# Editing an antibody Fv against a DUF4178 domain-containing protein

The binder covers a patch of strands and two acidic loops on a DUF4178 domain-containing protein from Synechococcales, where carboxylates lie among aromatic and aliphatic side chains. All structures and binding outcomes here are computed, not measured.

Target sequence: MPQQRTLFNLQVGDVVQHLSRDWIVENTLVFDQEGFQWQEYYLRDGAEGVWLVVVDDDRIELSWMHQVPPEEVSVLFPLRDELVYQGIRYRLAEKGIANYRKTSRGSQQGGPCRFYDYAAPFDRVLSVEIYSASELLADSGEIEMCVGVRITPEALTLLPGDGRSVYS

Starting Fv: VH: QVQLVQSGAEVKKPGSSVKVSCKASGGSLTRIVIHWVRQAPGQGLEWIGRIIVTLGNTNYNQKFKGRATITADKSTSTAYMELSSLRSEDTAVYYCARKQLISPELENYWGQGTLVTVSS VL: QIQLTQSPSSLSASVGDRVTITCSASSSVLYLYWYQQKPGKAPKAWIYYEDYLDSGVPSRFSGSGSGTDYTLTISSLQPEDFATYYCQQSNSSSSTFGGGTKVEIK

This is the structural model for those sequences.
């Protein structure tokens, strides 16, 4: 029987099974907005990476996200209440500023993150996260944009990592 | 529009407790924080604590830890703040403030206030 | 717990004056809010974060700052601006208010 893992306690090295593939947790991020917390996990299968976003807000909400190529990000600015990407019209659903703490193999980092979450029909989601070099400045930092879909917890199987190797 | 309606004014004896209610009408329940804040006559605002309504998580000002209890009833959209072992220094107007943490428009609404008078 | 120090605690000013109010935190804050309160009334949200005006707040109001030092500025004071202004910070475990700045008619 697998060790008891939940969507809220995944660690670097754990395995998420989805789409008939094993995805290894490479980074964990905990976001905090005035006491409200959620997680994002960067998962890898070889050279391919995806983000699993986990929010518990009366019910569990999951998103399976792929990073938008960096060269496509600048054409979407300035950010508006409506945004079109690859022919799909997204509407702004949520925005805010959170503190994040990122855990990777052998390191931790943190700071402010300004985020914009968009939605479109058929469970489509798009997120923009701005990791500014100065606190609260929205337009001067690193920008990460992802697109994906909402999924259900039943689509995933969670397995603990075998060893406690910090480095591979 | 969101409206916050608080329970009426109360006169209390030292050593007793008071429970103030704050009923919200309208608005989403997701990522809603209810803050409780008081203001003694002629004084500034003092934070008592908060609750994240959907999760039940609470945080308190250390000054009130052990005396203040904040709860919420999602089915009635009502938050409560109970303050025990009342003293004359607890005489104040008590406010609830509803803050929606995430929206296209940030929202921060305050109730009308509840005067609590503690007198012997 | 983060302490907020507002300066000045009070000021007297004339209509048309430029007014600046400061809020200094004992350590860096991310969520800073400004409120306006008139006598006998509940506070009203005024400025979110360093510079976002609440709906209906006149453009003569502005905010600025980051980290530990924040300001609220009124470019040309109007009669309706005479009030007490409070700053507030929130973090994952607590929140605090500044002591307030009372703006009075000279």
């Amino acid at each position: 029987m697998p060790q008891q893992r939940t969507l809220f306690n995944l660690q670097v090295g754990d395995v998420v099974q989805h789409l008939s593939r094993d995805w290894i947790v490479e980074n964990t991020l905990v976001f905090d907005q005035e006491g409200f917390q959620w997680q994002e996990y960067y998962l890898r299968d070889g050279a391919e990476g995806v983000w699993l976003v986990v929010v518990d807000d009366d019910r569990i909400e999951l998103s399976w996200m792929h990073q938008v190529p960096p060269e496509e990000v600048s054409v979407l600015f300035p950010l508006r209440d409506e945004l079109v990407y690859q022919g799909i019209r997204y509407r702004l659903a949520e925005k805010g500023i959170a503190n994040y703490r990122k855990t990777s193999r052998g390191s931790q980092q943190g700071g402010p993150c300004r985020f914009y979450d968009y939605a479109a029909p058929f469970d489509r989601v798009l997120s923009v996260e701005i990791y500014s070099a100065s606190e609260l400045l929205a337009d001067s930092g690193e920008i990460e944009m992802c697109v994906g879909v909402r999924i259900t917890p039943e689509a995933l199987t969670l397995l603990p990592g075998d060893g406690r190797s910090v480095y591979s | 529009q969101v409206q916050l309606v608080q329970s009426g004014a109360e006169v209390k004896k030292p050593g007793s407790s008071v429970k103030v209610s704050c009923k919200a009408s309208g608005g989403s329940l997701t990522r809603i924080v209810i803050h409780w804040v008081r203001q003694a006559p002629g004084q500034g605002l003092e934070w008592i604590g908060r609750i994240i309504v959907t999760l039940g998580n609470t945080n308190y000002n250390q000054k009130f830890k052990g005396r203040a209890t904040i709860t919420a009833d999602k089915s009635t959209s009502t938050a409560y703040m109970e303050l025990s072992s009342l003293r004359s220094e607890d005489t104040a107007v008590y406010y609830c403030a509803r803050k929606q943490l995430i929206s296209p428009e940030l929202e921060n609404y305050w109730g009308q206030g509840t005067l609590v008078t503690v007198s012997s | 717990q983060i302490q907020l120090t507002q300066s000045p605690s009070s000021l007297s000013a004339s209509v048309g004056d430029r007014v600046t109010i400061t809020c200094s935190a004992s350590s860096s804050v991310l969520y800073l809010y400004w409120y306006q309160q008139k006598p006998g009334k509940a506070p009203k949200a005024w400025i979110y974060y360093e510079d976002y005006l609440d709906s209906g707040v006149p453009s003569r109001f502005s905010g600025s700052g980051s980290g530990t030092d924040y300001t609220l500025t009124i470019s040309s004071l109007q009669p309706e601006d005479f009030a007490t202004y409070y700053c507030q910070q929130s973090n994952s475990s607590s929140s605090t208010f500044g002591g307030g700045t009372k703006v009075e008619i000279k």

Numbering is sequential along each chain. Binder residues are labelled heavy-chain or light-chain; unlabelled residues belong to the target.

## 1. Light-chain Y31W+N91S

Provided light-chain Y31W+N91S is present, the binder's hold is predicted to tighten. The CDR-L1 tryptophan keeps the tyrosine's hydrogen bond to the I97 backbone and its packing against Q33, E34 and A98, while trading I97 packing for D32. Light-chain position 91 only grazes E34 and G35 either way. The broader ring may help, but is not tested alone. This mutant becomes the baseline, the best design so far.

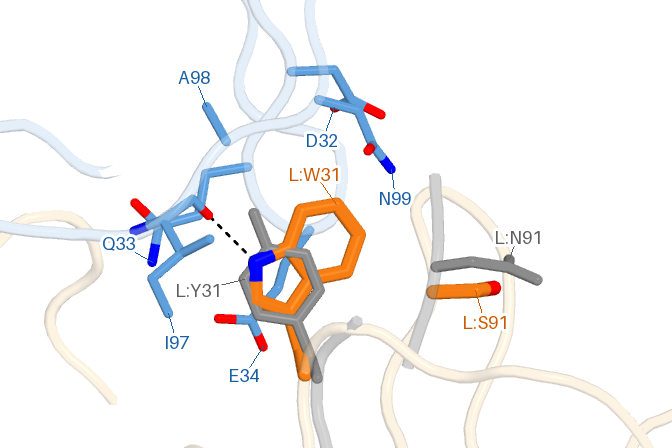
Light-chain Y31W+N91S near D32, Q33, E34 and I97, with old side chains gray, new ones orange and target residues blue. Throughout, dashed lines are the polar contacts of just the one model drawn; a bond that most other predictions lack is treated as absent in the text.

## 2. Heavy-chain T30I+L101P

With heavy-chain T30I+L101P engineered in, the target is expected to find the binder a far looser partner. In the baseline, the threonine skims D57 and the leucine rests against E34. The mutant cannot be placed reliably, so its contacts are unknown; proline may distort CDR-H3. The baseline stands.

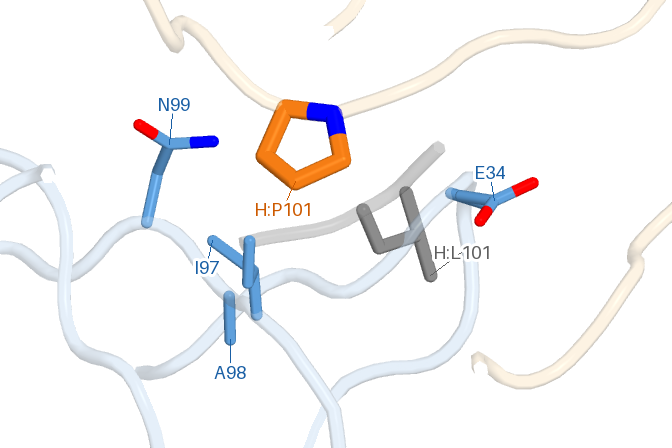
Heavy-chain L101P with E34, I97, A98 and N99, the old binder overlaid on the new pose.

## 3. Heavy-chain K99F

The sequence containing heavy-chain K99F binds far more loosely in the prediction and is dropped. No dependable binding geometry emerges. The CDR-H3 lysine forms a salt bridge with E34 that phenylalanine cannot supply, suggesting that this carboxylate needs a positive partner.

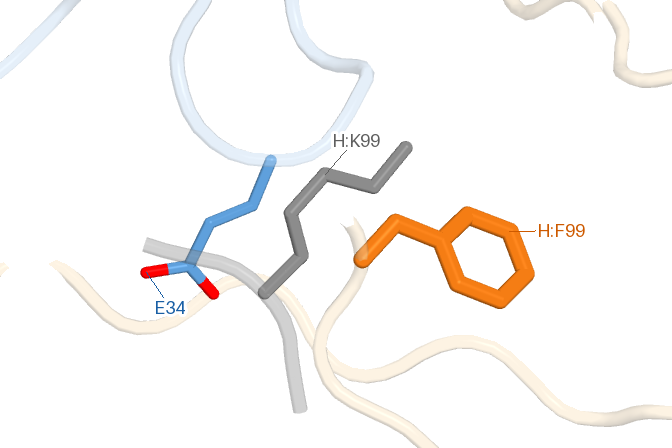
Heavy-chain K99F with E34, the old binder overlaid on the new pose.

## 4. Heavy-chain I102R+S103T+P104A

For heavy-chain I102R+S103T+P104A, predicted binding is stronger than the baseline's. Arginine retains isoleucine's packing against F36, W38, E94 and F115, adding salt bridges to E94 and D117 and a hydrogen bond from its backbone to Q33. Threonine preserves the backbone bond with K95, while alanine keeps proline's contact with L92 but not A93. Arginine's long stem and charged tip plausibly suit this aromatic, acidic site, although its contribution is not isolated. All three edits carry forward.

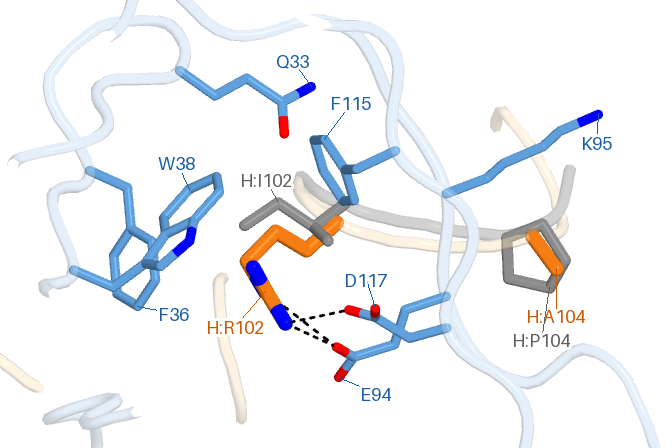
Heavy-chain I102R+P104A with F36, W38, E94, F115 and D117.

## 5. Heavy-chain K99R

With heavy-chain K99R present, the modelled hold stays about the same. Arginine preserves the E34 salt bridge. Set beside the phenylalanine result, this suggests that charge matters more here than exact shape. The baseline keeps lysine.

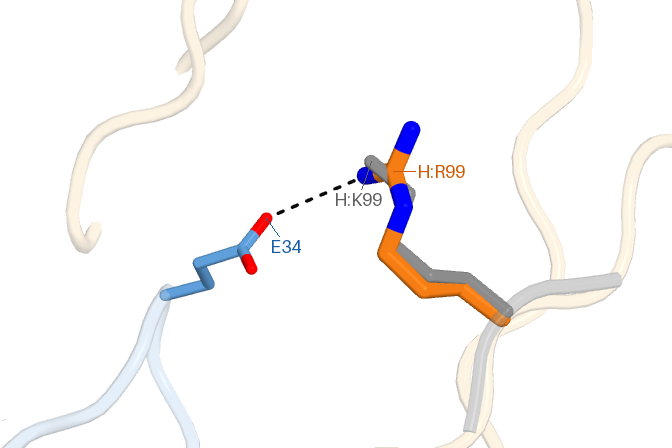
Heavy-chain K99R beside E34.

## 6. Heavy-chain K99R+R102E and light-chain E50D

If heavy-chain K99R+R102E and light-chain E50D are introduced, the binder is predicted to be a much looser partner, with no trustworthy placement. The glutamate would bring negative charge to the site where arginine pairs with E94 and D117, making repulsion a likely cause. Shortening light-chain E50 might also disturb its salt bridge with R114. None of the edits is kept.

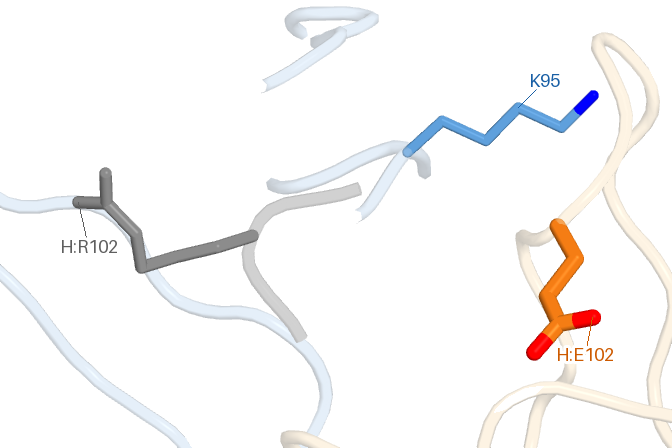
Heavy-chain R102E with K95, the old binder overlaid on the new pose.

## 7. Heavy-chain A104Y and light-chain W31Q

The sequence containing heavy-chain A104Y and light-chain W31Q is computed to bind about as tightly as the baseline, which stays. Tyrosine reaches beyond L92 to A93 and hydrogen-bonds to D81. Glutamine keeps the I97 backbone bond and E34 contact but gives up packing against D32, Q33 and A98. A gain and a loss may cancel.

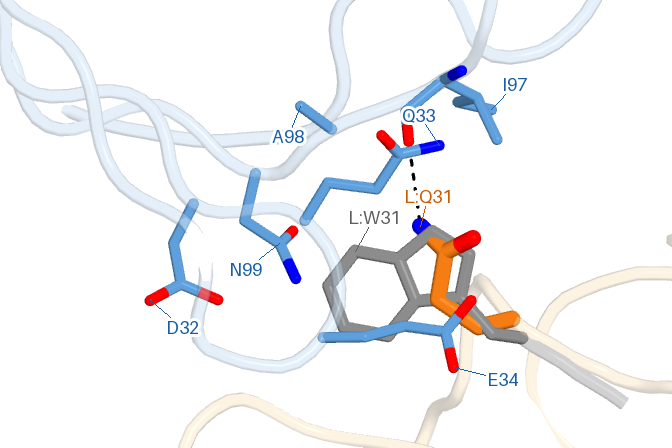
Light-chain W31Q with D32, Q33, E34, I97 and A98.

## 8. Heavy-chain R102N and light-chain S92R

For heavy-chain R102N with light-chain S92R, modelled binding is far weaker, and the bound arrangement is uncertain. Asparagine cannot replace the salt bridges to E94 and D117, and arginine may crowd a spot where serine only brushes D32, E34 and G35. Either could be responsible, and both are discarded.

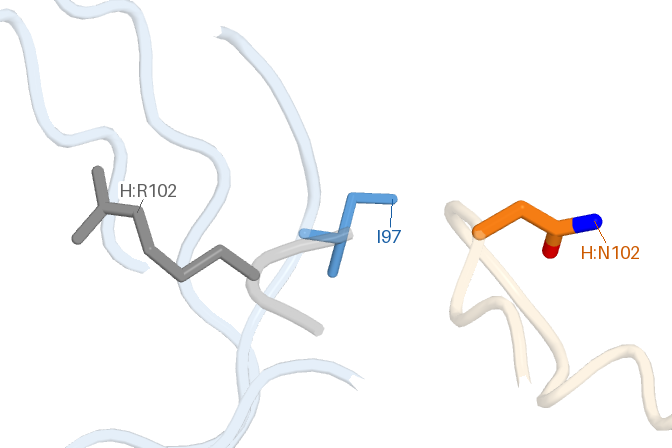
Heavy-chain R102N with I97, the old binder overlaid on the new pose.

## 9. Heavy-chain L101R+R102N

Provided heavy-chain L101R+R102N is present, the hold is expected to loosen. The binder shifts, and the new arginine lies against F36 instead of leucine's Q33 and E34. Asparagine hydrogen-bonds to Q33 and still touches E94 and F115, but loses F36, W38 and the salt bridges. A positive charge one position earlier apparently does not substitute. The baseline is retained.

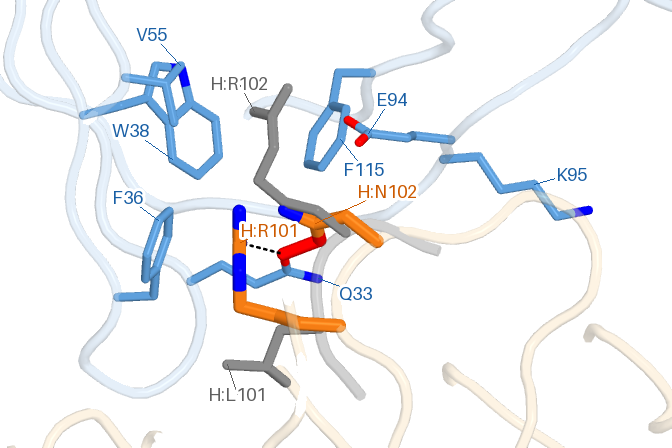
Heavy-chain L101R+R102N with Q33, F36, W38, E94 and F115.

## 10. Heavy-chain R31H+L101T+T103Q

Engineering in heavy-chain R31H+L101T+T103Q gives a far looser predicted partner. The CDR-H1 histidine still contacts F36 and D57 but lacks arginine's salt bridges to D57, E61 and E94. Threonine largely loses leucine's packing against Q33 and E34, and glutamine loses the backbone bond with K95. Any of these losses could contribute, and the baseline stands.

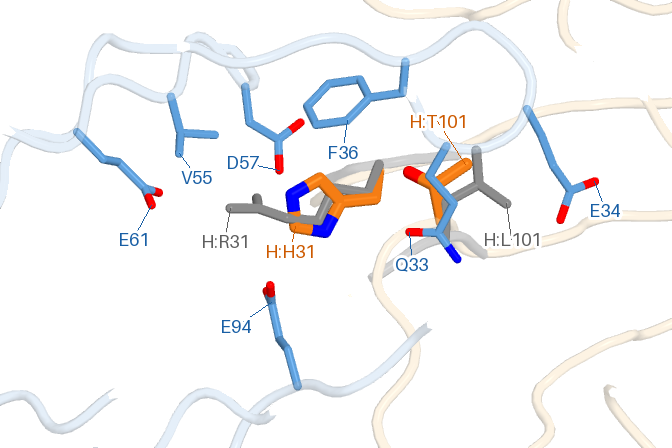
Heavy-chain R31H+L101T with Q33, F36, D57, E61 and E94.

## 11. Heavy-chain T54S+R102G and light-chain S91D

The sequence containing heavy-chain T54S+R102G and light-chain S91D is predicted to bind more loosely. Serine keeps the D57 hydrogen bond but not the D58 contact, and aspartate remains peripheral. Glycine removes arginine's packing and salt bridges, while heavy-chain R31 loses its bridges to D57 and E61. New backbone bonds from CDR-H3 to K95 and A93 seem insufficient compensation. The mutant is set aside.

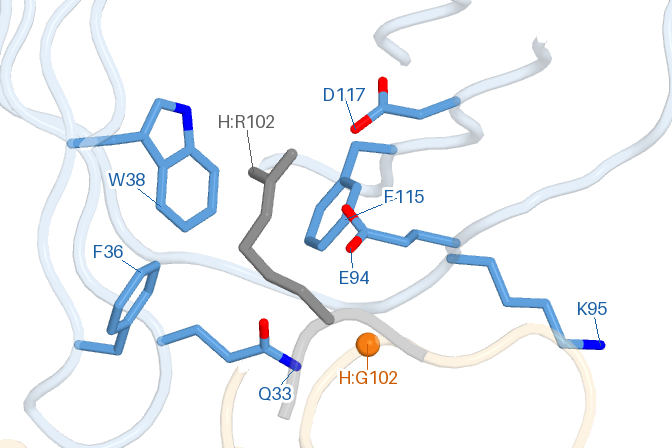
Heavy-chain R102G with F36, W38, E94, K95 and D117.

## 12. Heavy-chain T103V

For heavy-chain T103V, computed binding is on par with the baseline. Valine makes the same backbone-to-backbone hydrogen bond with K95 as serine and threonine, so the hydroxyl appears dispensable. Threonine stays.

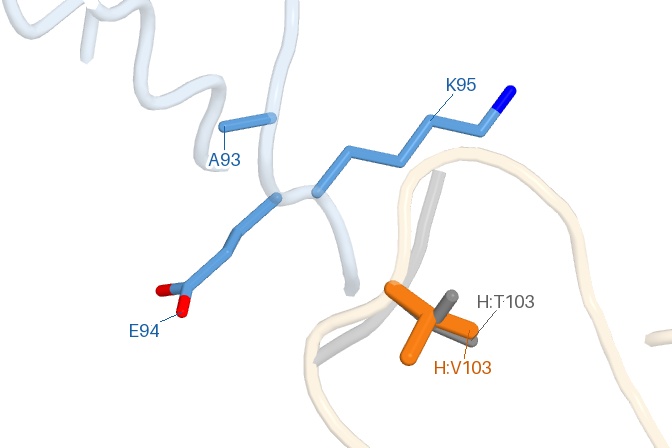
Heavy-chain T103V with A93, E94 and K95.

## 13. Light-chain Y49H

With light-chain Y49H present, the hold is predicted to tighten. The CDR-L2 tyrosine hydrogen-bonds to Q33 and leans on I97, whereas histidine makes no persistent contact with the target. The contacts do not explain the gain. This mutant becomes the baseline.

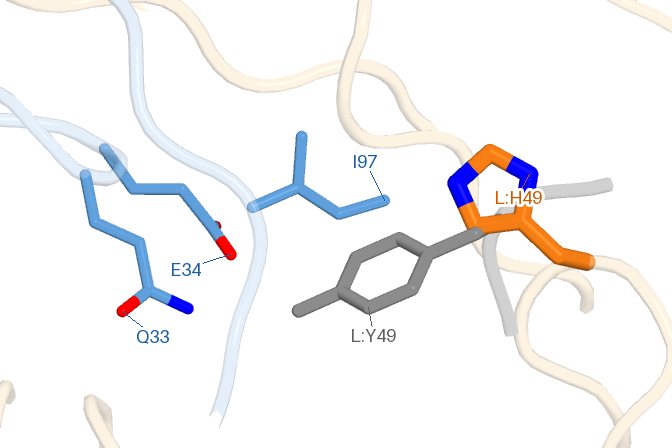
Light-chain Y49H with Q33, E34 and I97.

## 14. Heavy-chain L55R+L101Y

If heavy-chain L55R+L101Y is built in, the target is expected to find an essentially unchanged partner. The CDR-H2 arginine keeps contact with F36 and D56, trading D57 packing for hydrogen bonds to the Q37 and D56 backbones. Tyrosine retains leucine's packing and adds a hydrogen bond to E34. The new bonds may merely repay the cost of displacing water. Neither edit is adopted.

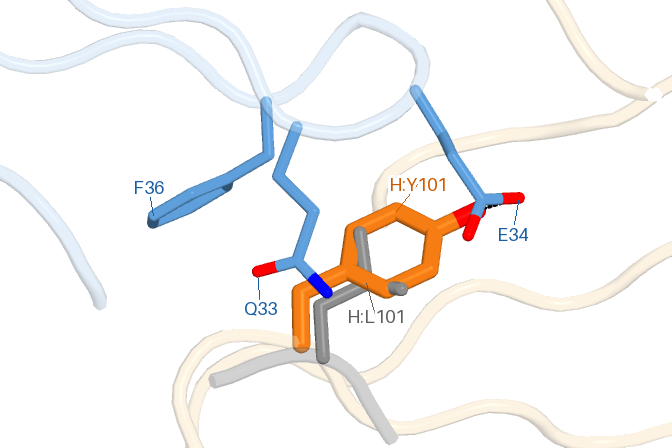
Heavy-chain L101Y with Q33, E34 and F36.

## 15. Heavy-chain L101F+R102V

The sequence containing heavy-chain L101F+R102V binds far more loosely in the model. The binder moves, and phenylalanine keeps leucine's contact with Q33 but not E34 or F36. Valine scarcely reaches A93 and E94, and is probably too short and nonpolar to replace arginine's packing and salt bridges. Heavy-chain R31 also loses its bridges to D57 and E61. The baseline remains.

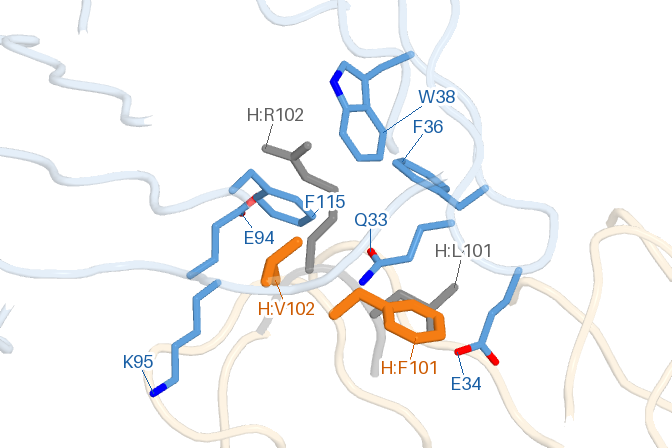
Heavy-chain L101F+R102V with Q33, F36, W38, E94 and F115.

## 16. Heavy-chain L55Y+K99I+L101Y

For heavy-chain L55Y+K99I+L101Y, predicted binding is much weaker than the baseline's. The tyrosines hydrogen-bond to the Q37 backbone and E34, respectively, but isoleucine forfeits the E34 salt bridge, and CDR-H2 loses contacts with D56 and D57. The missing charge is a likely cause, consistent with heavy-chain K99F. The edits are dropped.

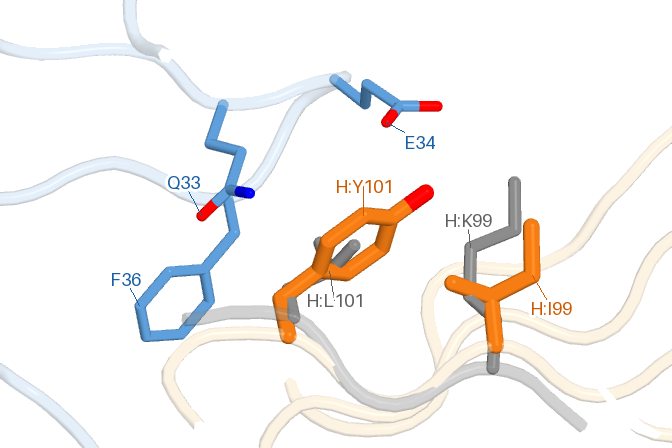
Heavy-chain K99I+L101Y with Q33, E34 and F36.

## 17. Heavy-chain R31N and light-chain Y33R

Provided heavy-chain R31N and light-chain Y33R are present, the modelled hold loosens. Asparagine hydrogen-bonds to D57 but gives up F36 packing and the bridges to D57, E61 and E94. The new arginine replaces tyrosine's hydrogen bond to E34 with a salt bridge, while heavy-chain K99 loses its own and the like-charged light-chain E50 approaches E34. The added charge thus seems to displace an existing partner. The baseline stands.

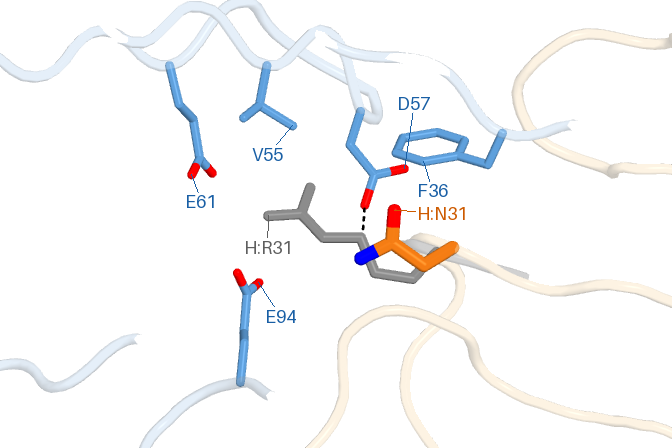
Heavy-chain R31N with F36, D57, E61 and E94.

## The final design and what the target favors

The best design is mutant 13, which carries heavy-chain I102R+S103T+P104A and light-chain Y31W+Y49H+N91S. It is predicted to bind far better than the starting Fv, through a confidently modelled interface.

Final Fv: VH: QVQLVQSGAEVKKPGSSVKVSCKASGGSLTRIVIHWVRQAPGQGLEWIGRIIVTLGNTNYNQKFKGRATITADKSTSTAYMELSSLRSEDTAVYYCARKQLRTAELENYWGQGTLVTVSS VL: QIQLTQSPSSLSASVGDRVTITCSASSSVLWLYWYQQKPGKAPKAWIYHEDYLDSGVPSRFSGSGSGTDYTLTISSLQPEDFATYYCQQSSSSSSTFGGGTKVEIK

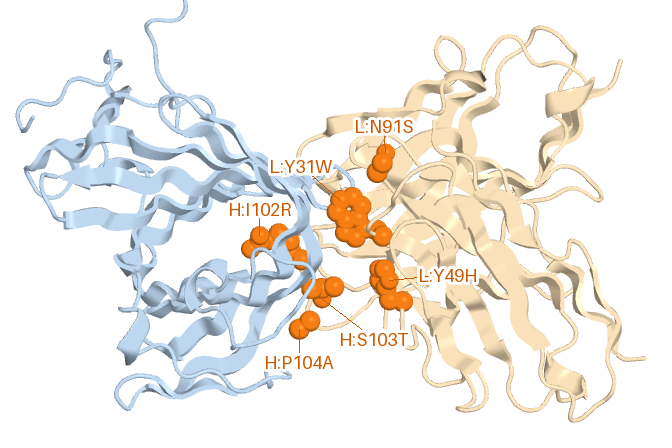
The final complex, with the target pale blue, the binder pale orange and side chains that differ from the start as orange spheres.

The predictions favor well-placed positive charges: lysine or arginine at heavy-chain 99 for E34, arginine at heavy-chain 31 for D57, E61 and E94, and arginine at heavy-chain 102 to lie along F36, W38 and F115 and reach E94 and D117. Of these, only heavy-chain 99 is tested alone.

Around them, the favored interface has light-chain Y33 and S90 hydrogen-bonding to E34, heavy-chain T54 bonding to D57, and a broad aromatic ring at light-chain 31. Histidine is preferred to tyrosine at light-chain 49. Heavy-chain 103 pairs with K95 through its backbone and accepts threonine or valine, while heavy-chain 55 and 101 accept leucines or, together, arginine and tyrosine.

The predictions argue against removing the key positive charges, putting a short or acidic side chain at heavy-chain 102, or expecting a nearby arginine or extra hydrogen bonds to replace a lost salt bridge.